Side-chain swaps in a nanobody designed against a cupin protein

The target was the Cupin type-1 domain-containing protein from Blastopirellula marina.

Target sequence: MDIVNLNDAPPFTTKDGSEIRELLAHRNSCIEKQSLAEARLPPGTSTTAHYHPKTEEIYYITHGQGRMQIGDELKDVVVGDSIAIPPGQVHQITNTGSETLRLLCCCAPAYEHDDTILVEPEEG

Starting nanobody, numbered sequentially rather than by an antibody scheme: QVQLQESGGGLVQAGGSLRLSCAASGNISVSYNMGWYRQAPGKEREFVAAIYGDGVTNYADSVKGRFTISRDNAKNTVYLQMNSLKPEDTAVYYCASLWYGYWGQGTQVTVSS

In silico complex, binder last:
Amino acid sequence: MDIVNLNDAPPFTTKDGSEIRELLAHRNSCIEKQSLAEARLPPGTSTTAHYHPKTEEIYYITHGQGRMQIGDELKDVVVGDSIAIPPGQVHQITNTGSETLRLLCCCAPAYEHDDTILVEPEEG
Amino acid sequence: QVQLQESGGGLVQAGGSLRLSCAASGNISVSYNMGWYRQAPGKEREFVAAIYGDGVTNYADSVKGRFTISRDNAKNTVYLQMNSLKPEDTAVYYCASLWYGYWGQGTQVTVSS
Repeated sequence: MDIVNLNDAPPFTTKDGSEIRELLAHRNSCIEKQSLAEARLPPGTSTTAHYHPKTEEIYYITHGQGRMQIGDELKDVVVGDSIAIPPGQVHQITNTGSETLRLLCCCAPAYEHDDTILVEPEEG
Repeated sequence: QVQLQESGGGLVQAGGSLRLSCAASGNISVSYNMGWYRQAPGKEREFVAAIYGDGVTNYADSVKGRFTISRDNAKNTVYLQMNSLKPEDTAVYYCASLWYGYWGQGTQVTVSS
């Protein structure tokens, strides 16, 4: 039985700048088609804008509050909100509160580093 | 080169006002999510204010009612109007493009008692 406790998962900073704890993925469990991680953002910080060509995501807010952007749409989000992010949609979440923003990231297909594309300014 | 350049810092007496400017150059647009942060000596960088693409703003509790973030898209510039300044506001102030993850080099604000 593959069980990972959040408090035993080692943190790392991912491509979008958030602190990630990978909970279940193909690398550490029998789960092959999806992945689950926790992301954390200090107050006033945000992920860098990015998209995933292949993967759809669900964010589930567990602590704090934020402001979510998908494409041109912006919304405030709070604990208990679930956020659907289609593949190919540029998105960013910002911690708008005074405590650490914490959220679960569900990805299907499972998260891959190469499937995360940062938005860059056009060359001038 | 692409950069964010802060200006408008300096020495001011407590109770005074300053306006900081952040000019974006190259292909960085200030019409996306932008923010101001500050770092006092020996402390971690802290959030001050943000302005989002839809014009909504957010402020740290310590500056609400005293500071105002705004922008001028035609000049590609973000502003921080700082009123009723306190010695506790003394810090290096940084502008950031939250959308792209770029930071300016900072401008010093010193508030004397």

Every structure and effect described here came from computational prediction, and none was measured.

The first trial, I28R, was predicted to bind worse than the template, meaning the best design so far, here the starting nanobody. The binder's I28, in CDR1, had only grazed the target's P121. The arginine variant could not be placed reliably, so contacts did not explain the loss, though a long, charged side chain may have been a poor neighbour for proline.

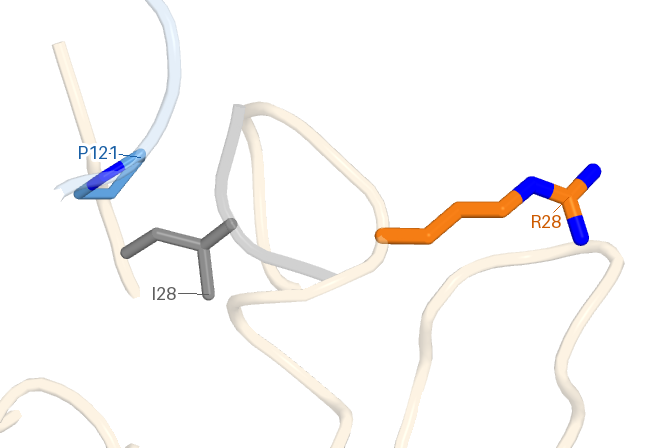
I28R laid onto the template's pose near the target's P121, with the old side chain gray, the new one orange and the target blue. The close-ups each come from a single predicted structure, whose polar contacts are dashed; the discussion ignores those that don't recur across predictions.

Judged against the template, the variant with D54T and Y102H had a far looser predicted hold. In CDR2, D54 had formed a salt bridge with the target's R67 and rested against its L74, while Y102 in CDR3 had leaned on the target's P121. No dependable pose emerged. Threonine cannot supply the negative charge for that bridge, a plausible cause, but either swap could have contributed.

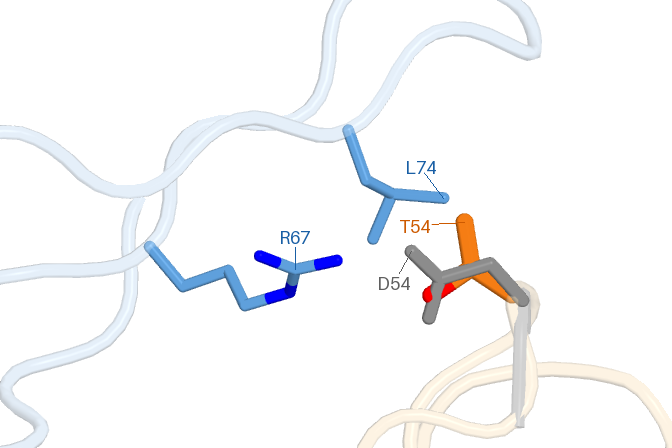
D54T laid onto the template's pose, with the target's R67 and L74.

The takeaway for N58H with W99F was that predicted binding held steady, so the template stayed. In CDR2, histidine kept asparagine's contact with the target's T96 but lost the hydrogen bond to its backbone. In CDR3, phenylalanine still lay against the target's A49, Q69 and V90, though no longer Q92. The backbone-to-backbone hydrogen bond with A49 also survived, suggesting that a smaller aromatic ring could do much of tryptophan's work.

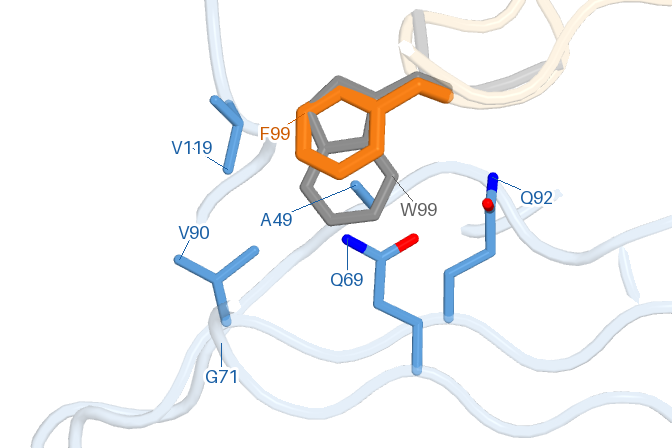
W99F among the target's A49, Q69, G71, V90, Q92 and V119.

Versus the template, N27Q with V56F was predicted to bind far worse. N27 in CDR1 had nestled against the target's P121 and E122, hydrogen bonding to the E122 backbone, and V56 in CDR2 had touched the target's R67. Both replacements were larger and might have crowded these sites, but without a trustworthy pose this remained a guess.

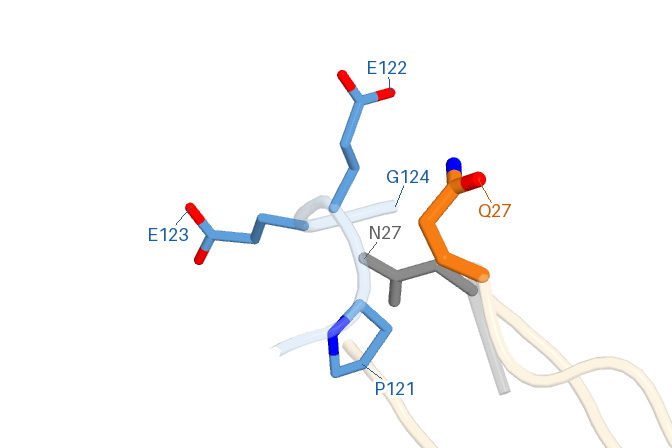
N27Q beside the target's P121, E122, E123 and G124.

The Y52V variant's modelled hold on the target was far looser than the template's. The CDR2 tyrosine had lain against the target's strand residues R67 and T94, and with valine the binder found no convincing position. A flat ring can cover an arginine side chain broadly, and short, branched valine probably lacked the reach to replace it.

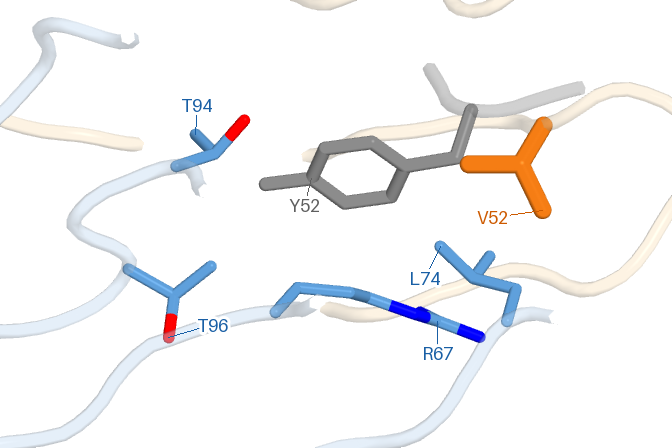
Y52V with the target's R67, L74, T94 and T96.

For Y100L, the takeaway was little change in computed binding, and the swap was not kept. Y100 in CDR3 had rested on V119, E120 and P121 in the target's C-terminal tail. Leucine gave up E120 but retained the valine and proline, which suggested that nonpolar contact mattered more here than the ring or its hydroxyl.

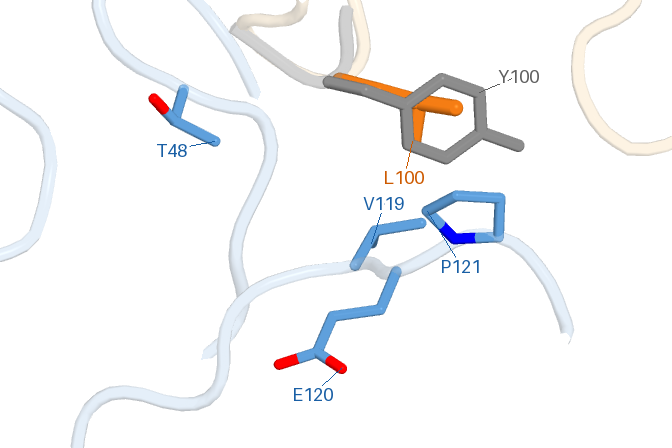
Y100L near the target's T48, V119, E120 and P121.

Compared with the template, N58S with Y100M bound far worse in the prediction. The binder's N58 had touched the target's T96 and hydrogen bonded to its backbone, while its Y100 had covered part of the target's tail. The variant's pose was too uncertain to read. Serine may have been too short, or flexible methionine a poorer fit than tyrosine or leucine; the trial could not separate these possibilities.

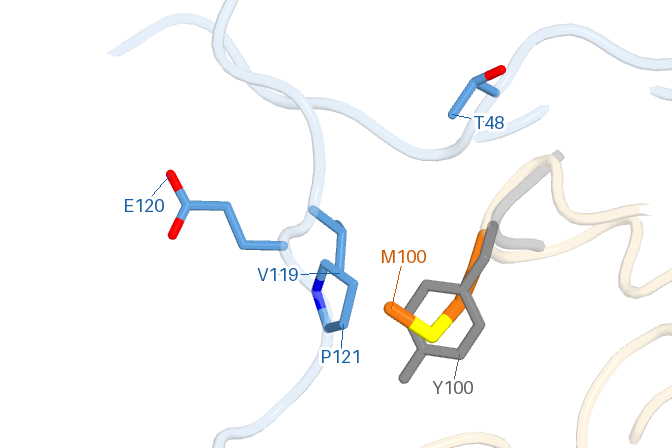
Y100M near the target's T48, V119, E120 and P121.

Judged against the template, N27Y with V56Q gave a far looser computed grip. The swaps replaced the binder's asparagine that bonded to the target's E122 backbone and its valine that met the target's R67, and no reliable arrangement resulted. Enlarging both positions together had again gone badly, but neither trial showed which was responsible.

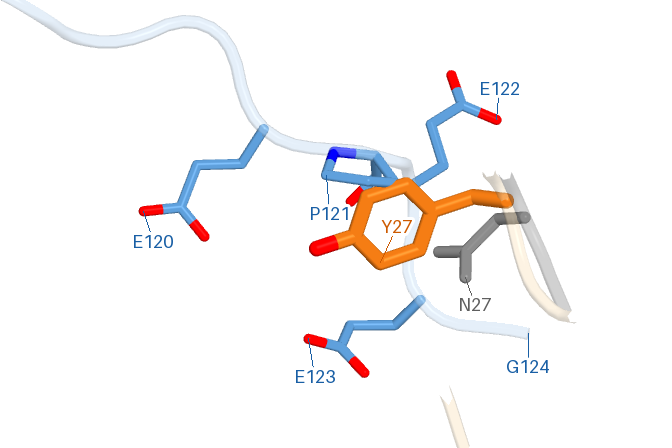
N27Y laid onto the template's pose, beside target residues E120 through G124.

The takeaway for G53R with L98I was that predicted binding deteriorated sharply. G53 in CDR2 had only brushed the target's L74, and L98 in CDR3 had hydrogen bonded through its backbone to the target's Q92. There was no credible pose to inspect. Arginine might have brought unwelcome bulk and positive charge near the target's R67, or isoleucine, which branches close to the backbone, might have disturbed CDR3.

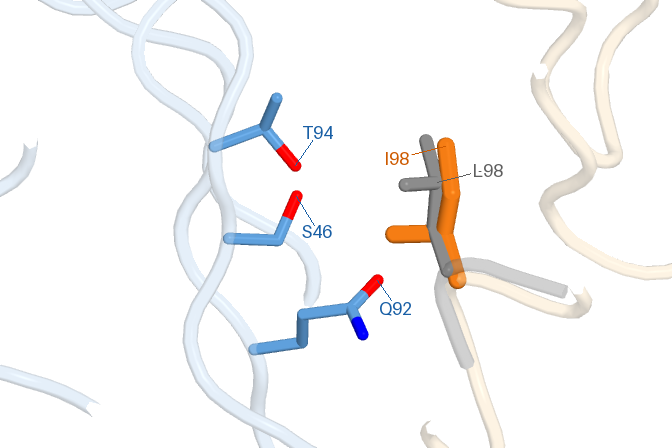
L98I with the target's S46, Q92 and T94.

Versus the template, D54E was expected to bind far worse. The binder's aspartate had paired with the target's R67 and touched its L74, whereas the glutamate variant could not be positioned with any certainty. Glutamate keeps the charge and adds just one methylene group, so this site seemed to depend on geometry as well as charge.

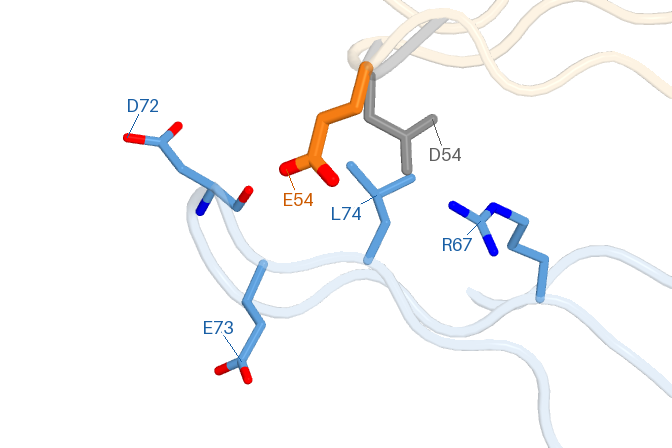
D54E laid onto the template's pose, with the target's R67, D72, E73 and L74.

The N27D variant's predicted hold was looser than the template's. In CDR1, aspartate still touched the target's P121 and E122 and now reached E123, but the hydrogen bond to the E122 backbone gave way to bonds with the backbone of E123 and G124. The added contacts did not account for the decline. Repulsion was a plausible reason, since the swap set a negative charge beside a glutamate-rich tail.

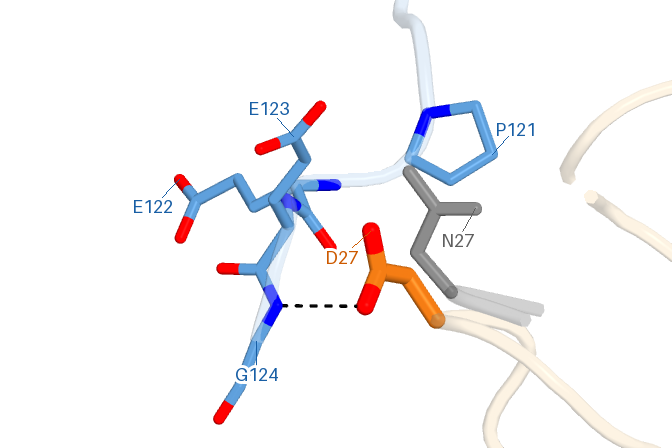
N27D beside the target's P121, E122, E123 and G124.

For Y52F, the takeaway was that predicted binding improved, and this variant replaced the starting design as the template. The CDR2 ring kept its contacts with the target's R67 and T94 and added L74 and T96. Removing the hydroxyl probably let it settle more closely onto the nonpolar parts of those side chains. Together with the valine result, this suggested that the ring was the useful part of tyrosine.

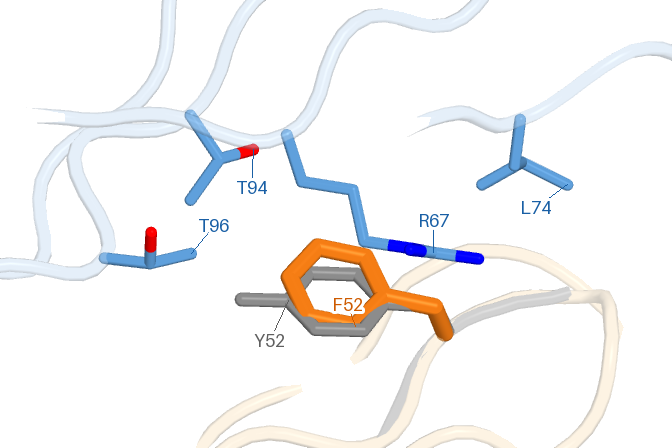
Y52F with the target's R67, L74, T94 and T96.

Versus the new template, D54E, now tried alongside F52, was again predicted to bind far worse. Where the binder's aspartate had bridged to the target's R67 and lain against its L74, glutamate left no interpretable pose. The repeat strengthened the inference that this part of CDR2 needed the shorter acid.

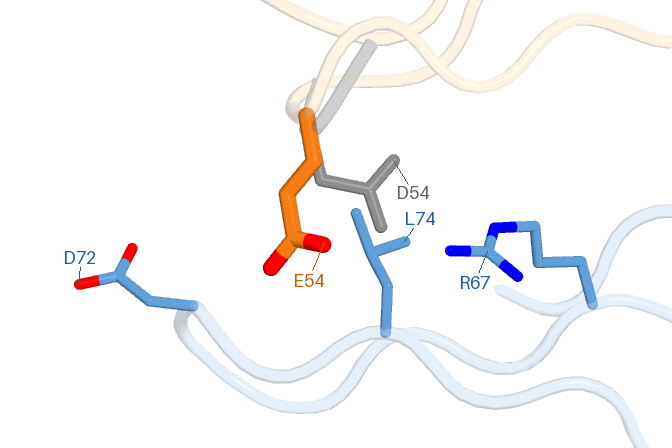
D54E with the target's R67, D72 and L74.

Judged against the template, the G101Q variant's modelled hold was neither firmer nor looser, so glycine stayed. G101 in CDR3 had scarcely reached the target's T48. Glutamine rested against that threonine and hydrogen bonded to the backbone of the target's S46. The cost of ordering a flexible polar side chain and stripping away its water may have cancelled the gain.

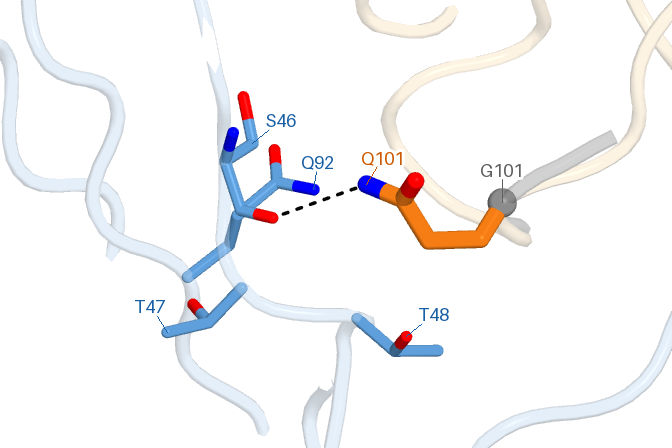
G101Q near the target's S46, T47, T48 and Q92.

The takeaway for N58H with Y102L was that computed binding improved, and both swaps joined F52 in the template. In CDR2, histidine stayed against the target's T96 but lacked asparagine's hydrogen bond. In CDR3, leucine only skimmed the target's P121, on which tyrosine had rested, while the binder's I28 now made fuller contact with that proline. The swapped residues' own contacts did not explain the gain, which may have reflected a small shift in fit. N58H had also appeared in a neutral pair with W99F, but neither it nor Y102L was tested alone.

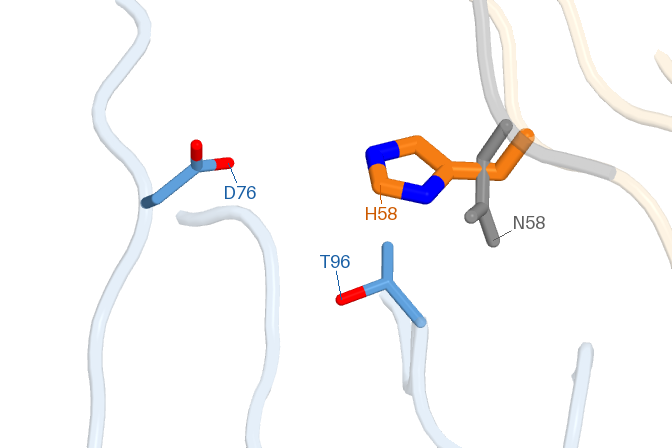
N58H beside the target's D76 and T96.

Versus that template, V56L with L98R was predicted to bind better, and both swaps were kept. In CDR2, leucine touched the target's R67 as valine had. In CDR3, arginine preserved the hydrogen bond from its own backbone to the target's Q92 and added one to the backbone of the target's G44, a role that suits a long hydrogen-bond donor. Elsewhere, the binder's N33 moved a hydrogen bond from the target's Q69 to T94, and the binder's H58 gained one to the target's T96 backbone. Framework Y37 stopped packing against the target's G44 but remained hydrogen bonded to it. The benefit could have come from either swap or from this wider rearrangement.

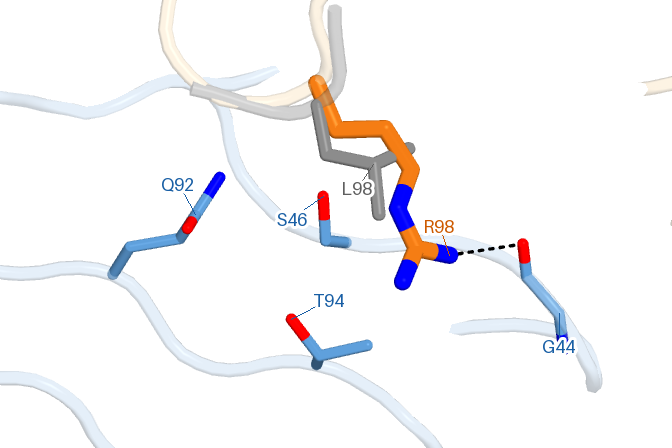
L98R with the target's G44, S46, Q92 and T94.

That variant was the best design overall. It carried Y52F, V56L, N58H, L98R and Y102L, and was predicted to bind far better than the starting nanobody, through a confidently modelled interface.

Final sequence: QVQLQESGGGLVQAGGSLRLSCAASGNISVSYNMGWYRQAPGKEREFVAAIFGDGLTHYADSVKGRFTISRDNAKNTVYLQMNSLKPEDTAVYYCASRWYGLWGQGTQVTVSS

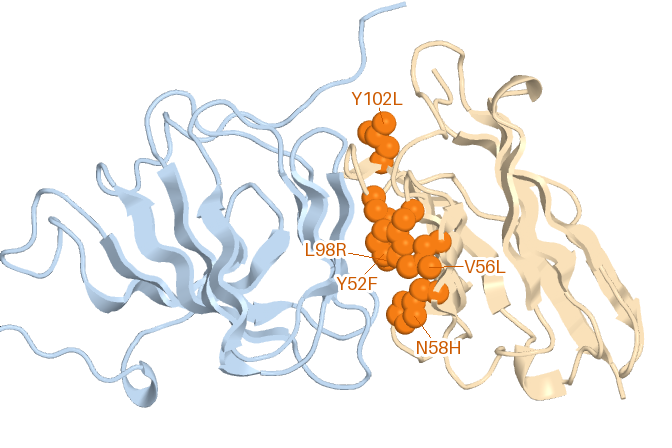
The whole final complex, with the target pale blue, the binder pale orange and the side chains that differ from the start as orange spheres.

The predictions favored a binder whose CDR2 fitted closely around the target's R67, L74, T94 and T96. That meant an aromatic ring at binder position 52, preferably phenylalanine, and aspartate at 54 for the salt bridge. An aliphatic side chain served at 56, as did asparagine or histidine at 58.

In CDR3, the favored design had arginine at 98, introduced together with L56, and an aromatic residue at 99 against the target's A49, Q69 and V90. Tyrosine or leucine at binder position 100 covered the target's V119 and P121, while glutamine at 101 brought no advantage and the ring at 102 appeared dispensable alongside H58. In CDR1, neutral N27 and nonpolar I28 suited the target's tail. The binder's N33 bonded to the target's Q92 and T94, and framework Y37 and F47 met the target's G44, although these binder positions were never varied.

The predictions argued most clearly against shrinking the binder's ring at 52 to valine, lengthening its acid at 54, or introducing aspartate at 27 or arginine at 28. They also strongly disfavored D54T with Y102H, N58S with Y100M, G53R with L98I, and the joint enlargements of 27 and 56, though those warnings applied only to the pairs as tested.